Biochemist: The target is a DUF7111 family protein from the Rhizobium/Agrobacterium group, possibly a single domain of it: MATDIDIKAQALSSARTRILALQEQMTERVLAMAAEVEKLMDVVSATEAKAFLKARCNLPAVELSTYVGFEKALKGAEEVLRTGRVSFPVVKALVAADADTREDVLARIAAGAQIDTREKQALASPVPLSPLSL

The starting design is a 71-residue minibinder: MTEEQRRRRKNLLAIIAYHTHSLSRAFDQAVAEGPESLSEEQRRYYGSLAPELPEKLRELREVYEEAAADN

The predicted pose of the binder on its target:
Amino acid sequence: MATDIDIKAQALSSARTRILALQEQMTERVLAMAAEVEKLMDVVSATEAKAFLKARCNLPAVELSTYVGFEKALKGAEEVLRTGRVSFPVVKALVAADADTREDVLARIAAGAQIDTREKQALASPVPLSPLSL
Amino acid sequence: MTEEQRRRRKNLLAIIAYHTHSLSRAFDQAVAEGPESLSEEQRRYYGSLAPELPEKLRELREVYEEAAADN
């Protein structure tokens, strides 16, 4: 028989699980938005895309340059960003940085993700993962 | 502020954003799930990032000090 304390603890545990799942989807939403803006720019200019996103999609003005610039700066890096679970502020900073700095930071993100993945996988034999720079 | 100083600032902000994001997520995991939830390798990796952040913040301060001294 569940007590009132058990019912509350179960509800809090369930809420935590759902909230954590939503937080882990934040990177996916950034990547999905970037993909939609890429599609839009197949048919309109960057200037037209910014106007459309602002006026018709209510996208905050401070986000426009990041999503419009994403393809040039970060196309091909989506899996690194996903496995690194990076937030929008990190994506924005990467889009604004020089290519050499962006490459270095992406390599660091990938290294952290590989370490996290190695710990989730039980190592049945010593198979060294490719080292990334630190 | 010169164009070179703006470029240095943007690059430092990207590096700082990464360090802050990585350390914050590691600390949030330790707080939410206990410090033992981080493996020994994770603790070594994230511990190696912690001393880099003050250095990058110092470099950022130097960019602003150079810009102020120029004008």

How does it sit?

Structural biologist: Its first helix runs past target V90, A93, T101 and V105 and the loop residues R85 and D98. Its second lies along target R108 to E119. All structures and effects on binding here are computed estimates, untested by experiment.

Biochemist: What does Y45E do to the binder?

Structural biologist: It ranks far lower. In the second helix, Y45 rests against target G112 and I115 and hydrogen-bonds to the backbone of R108. With glutamate, the binder has no reliable placement. A short, charged side chain probably cannot replace a ring covering the surface that glycine leaves open. The start remains the incumbent, the design to beat.

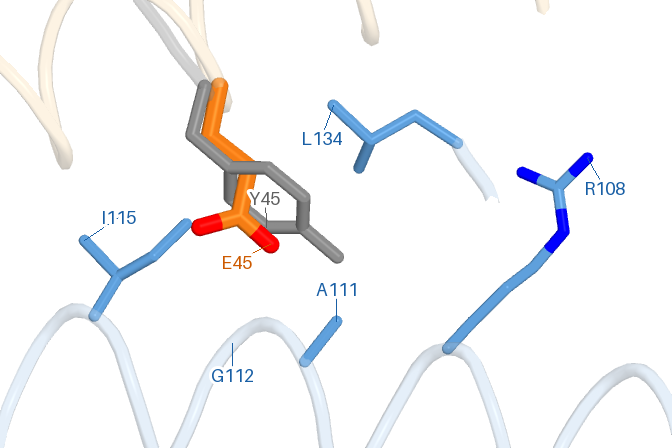
Y45E overlaid on the earlier pose near target R108, G112 and I115, with the old side chain gray, the new one orange and target residues blue. The close-ups each come from a single predicted structure, whose polar contacts are dashed; some don't hold up in repeat predictions, and the text doesn't count them.

Biochemist: What about Y18I, E41R and L49Q together?

Structural biologist: That design is far inferior by the score. Binder Y18 lies against target V105, R108 and I109, E41 forms a salt bridge with target R118, and L49 grazes target R108. The variant's pose is uncertain. Losing a ring and reversing a charge could both hurt, but their effects cannot be separated.

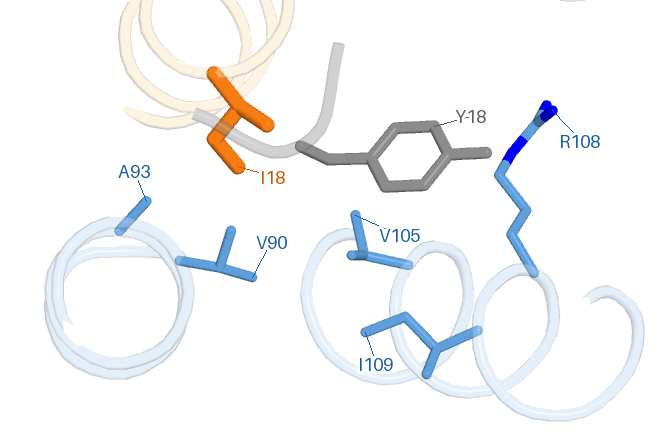
Y18I beside target V105, R108 and I109.

Biochemist: And H21Q, in the first helix?

Structural biologist: It is predicted to improve binding and becomes the incumbent. Histidine hydrogen-bonds to the backbone of target R85 and contacts V86 and V90. Glutamine keeps V90 and bonds to both the backbone and side chain of target S87. Its flexible amide, both donor and acceptor, seems well matched to this loop.

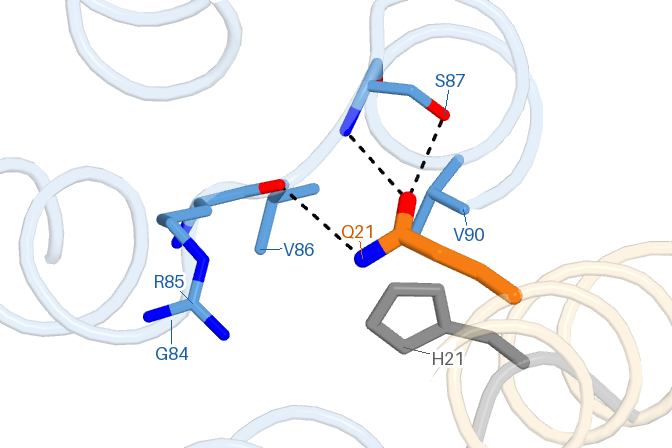
H21Q with target R85, V86, S87 and V90.

Biochemist: How does Y18W compare?

Structural biologist: It ranks higher and is carried forward. Tryptophan gives up tyrosine's contact and backbone hydrogen bond with target R108, but keeps V105 and I109 and reaches V90. Binder Y45 also gains contact with target A111. Broader coverage of the nonpolar patch apparently outweighs the lost bond.

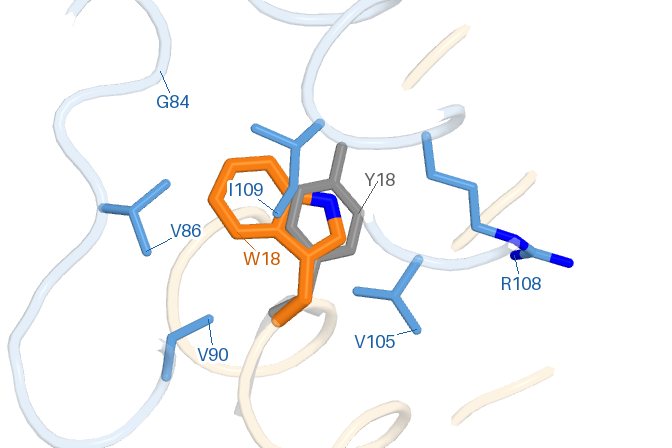
Y18W among target V90, V105, R108 and I109.

Biochemist: What happens with A14L?

Structural biologist: The swap is predicted to destabilize the complex, so A14 stays. Alanine contacts target A93, while leucine also reaches L94, A97, T101 and V105. However, binder A17 and W18 lose target V90, and Q21 loses its bond to the S87 backbone. The extra bulk may wedge the helix away from those partners.

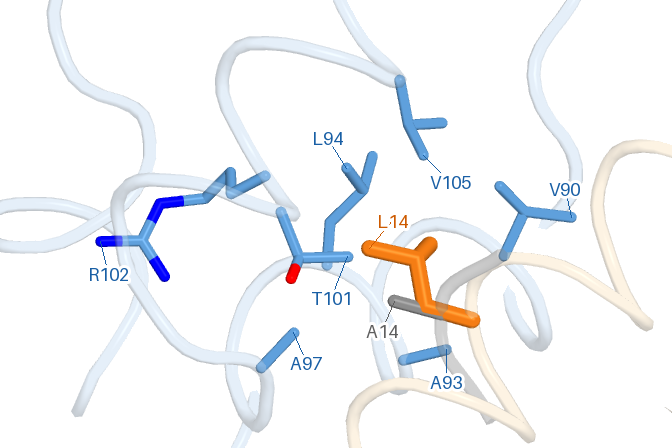
A14L near target A93, L94, A97, T101 and V105.

Biochemist: And A17F, one turn along?

Structural biologist: It ranks about level, and the incumbent stands. Alanine touches target V90, and phenylalanine adds P89 and A93. There appears to be room for a ring, but the added contact brings no clear gain.

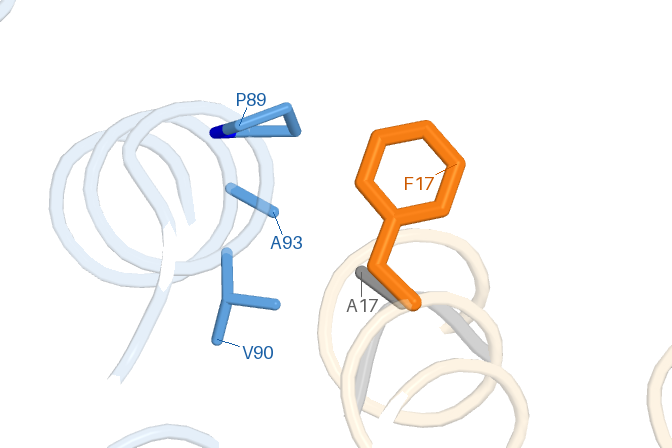
A17F beside target P89, V90 and A93.

Biochemist: What about A69E?

Structural biologist: The score is essentially unchanged, and the swap is not kept. Near the binder's C-terminus, neither side chain makes lasting contact with the target.

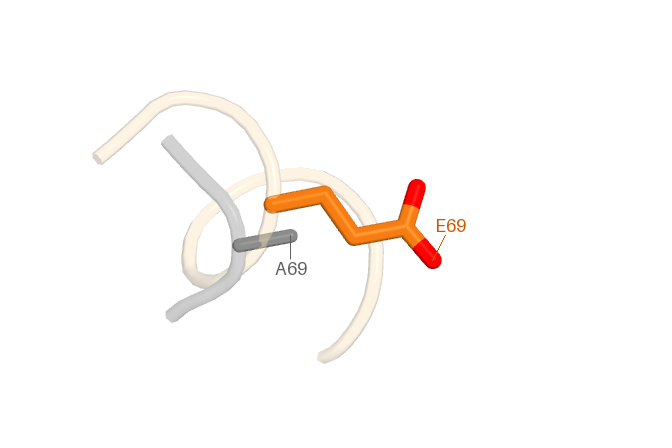
A69E, with no target residue close enough to draw.

Biochemist: Does L13Y change anything?

Structural biologist: It is neither superior nor inferior by the score, so leucine stays. Both residues only brush target A93, suggesting a peripheral position. Binder W18 loses target V90 here too, without evident cost.

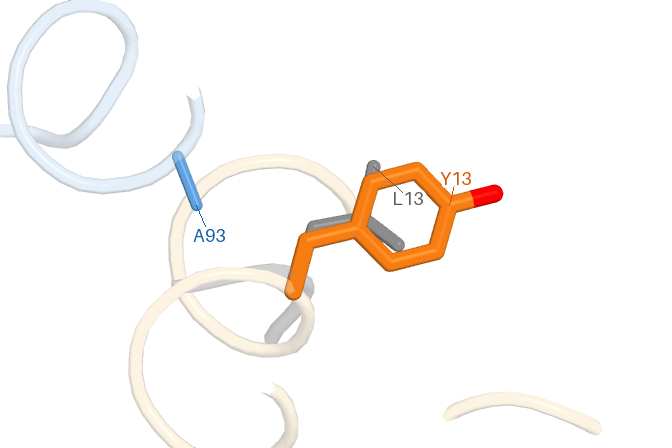
L13Y near target A93.

Biochemist: And Y46V, in the second helix?

Structural biologist: Predicted binding is much the same, and the incumbent holds. Y46 hydrogen-bonds to target D116 in the starting design but only skims it in the incumbent, which may explain why valine's lack of contact matters little. A salt bridge from binder E33 to target R16 also disappears.

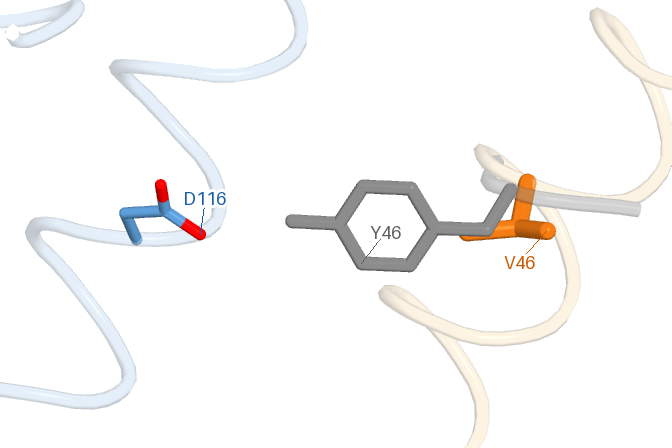
Y46V near target D116.

Biochemist: How does R7K fare?

Structural biologist: It ranks alongside the incumbent and is not adopted. Arginine lies against target D98 and forms a salt bridge with it. Lysine keeps the contact and the positive charge without the bridge, which seems to suffice.

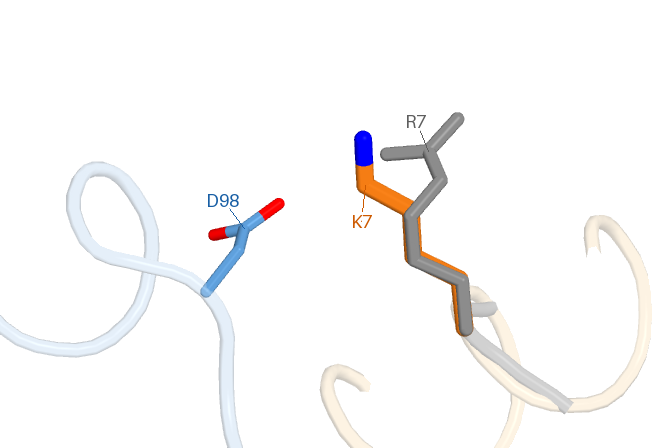
R7K beside target D98.

Biochemist: What of E41V, L49E and E52R combined?

Structural biologist: They are predicted to impair binding severely, and none is kept. Binder E41 and E52 pair with target R118 and R108, respectively, and L49 is just within reach of R108. The variant settles into no trustworthy pose. Removing both acids and facing R108 with another arginine is a plausible cause, though no swap is isolated.

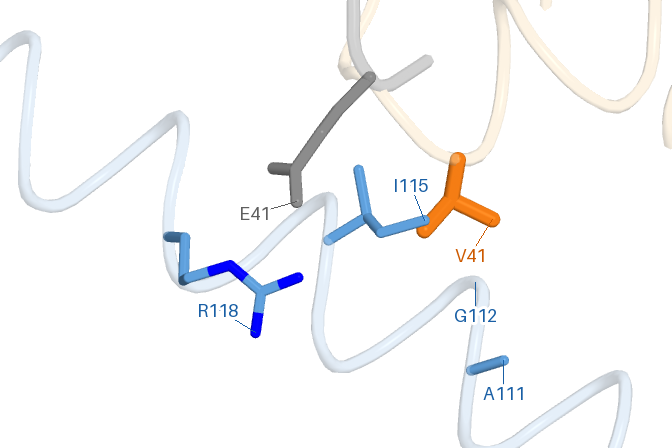
E41V overlaid on the earlier pose near target I115 and R118.

Biochemist: And Q21F?

Structural biologist: That design is inferior by the score, so Q21 stays. In the incumbent, glutamine hydrogen-bonds to the backbone of target R85 and to S87. Phenylalanine lies against target R85, V86, S87 and V90 but cannot make those bonds. Binder W18 also loses target V90, and Y45 loses A111. This loop seems to prefer a polar partner.

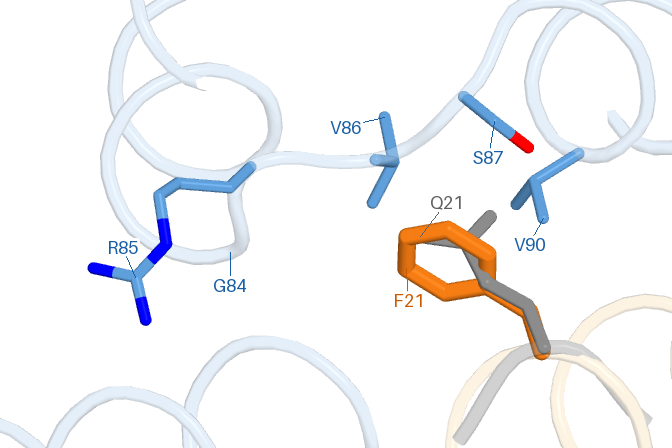
Q21F with target R85, V86, S87 and V90.

Biochemist: What do E4R, E41R and L49Y do together?

Structural biologist: They rank far below the incumbent and are dropped. Binder E4 has no persistent target contact and L49 only a faint one, whereas E41 meets target I115 and R118. The new arrangement cannot be modeled with confidence. Repulsion between binder R41 and target R118 is a suspect, but the other swaps may contribute.

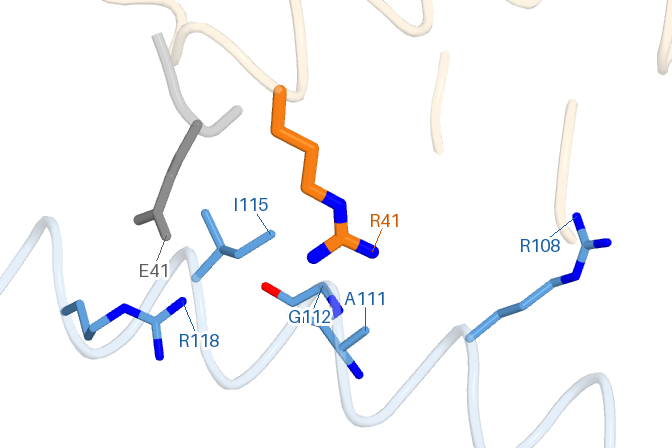
E41R overlaid on the earlier pose near target I115 and R118.

Biochemist: And E41H alone?

Structural biologist: It is predicted to destabilize the complex greatly, so E41 stays. Histidine loses the salt bridge to target R118 and scarcely reaches I115. Binder Q42 also loses its hydrogen bond to target D116, and Y45 its contact with A111. This isolates position 41 and suggests that glutamate helps seat the second helix, consistent with the combined swaps there.

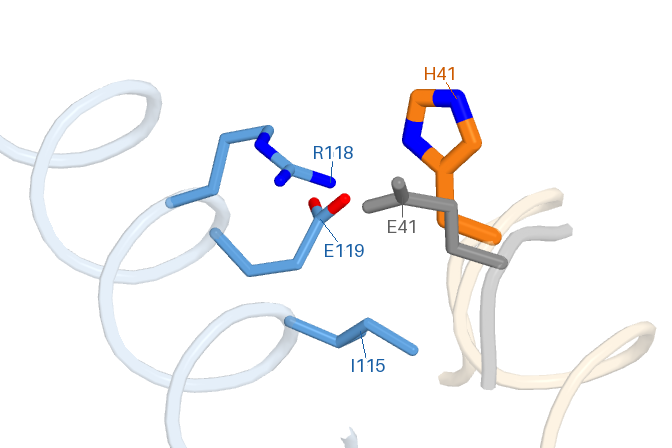
E41H near target I115, R118 and E119.

Biochemist: What about N11T, in the first helix?

Structural biologist: It ranks much lower and is set aside. Asparagine hydrogen-bonds to the backbone and side chain of target D98 and touches T101. Threonine bonds to T101 but loses D98, and binder I15 loses T101. The shorter, branched side chain probably cannot reach the loop as the amide does.

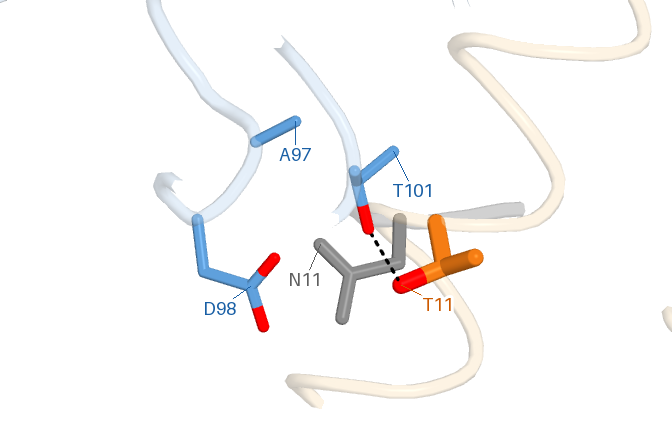
N11T beside target D98 and T101.

Biochemist: And L13E, E33S and L49M together?

Structural biologist: That design is superior by the score and becomes the incumbent. Binder E13 grazes target A93 and M49 grazes R108, much as the leucines do, while S33 gives up the salt bridge to target R16. These contacts do not explain the gain, and no single swap can be credited.

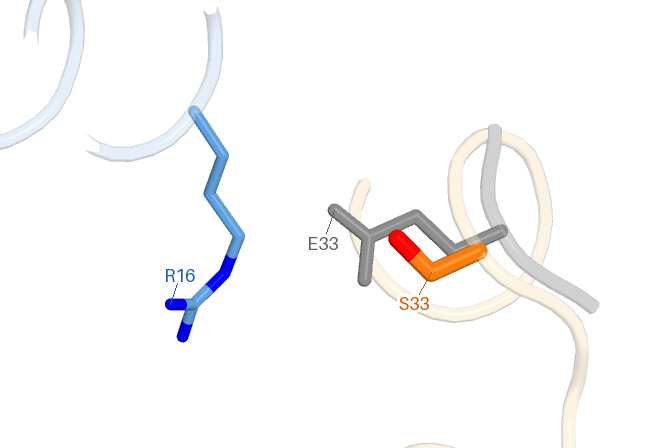
E33S near target R16.

Biochemist: Which design is best overall?

Structural biologist: That one, carrying L13E, Y18W, H21Q, E33S and L49M. It ranks far above the start, with a confidently predicted interface: MTEEQRRRRKNLEAIIAWHTQSLSRAFDQAVASGPESLSEEQRRYYGSMAPELPEKLRELREVYEEAAADN

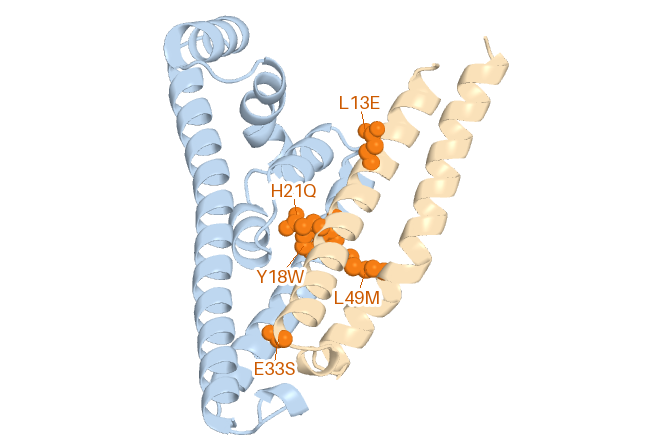
The final complex, with the target pale blue, the binder pale orange and side chains that differ from the start as orange spheres.

Biochemist: So what does this target want from a binder?

Structural biologist: On the binder's first helix, the predictions favor asparagine at 11 for target D98, a small residue at 14, tryptophan at 18 over target V90, V105 and I109, and glutamine at 21 for the R85 to S87 loop.

On the second, they favor tyrosine at 45 over target G112 and I115, and glutamate at 41. That glutamate ends up near the like-charged target E119 without its R118 bridge, so its exact role is uncertain. Binder E52 still pairs with target R108, though it is never swapped alone.

Binder positions 7, 13, 17, 46 and 69 tolerate the swaps tried. The predictions argue against threonine at 11, bulk at 14, a nonpolar ring at 21, replacing the acid at 41, and glutamate at 45. Extra contact seems not to help when it costs the hydrogen bonds to the target's loops.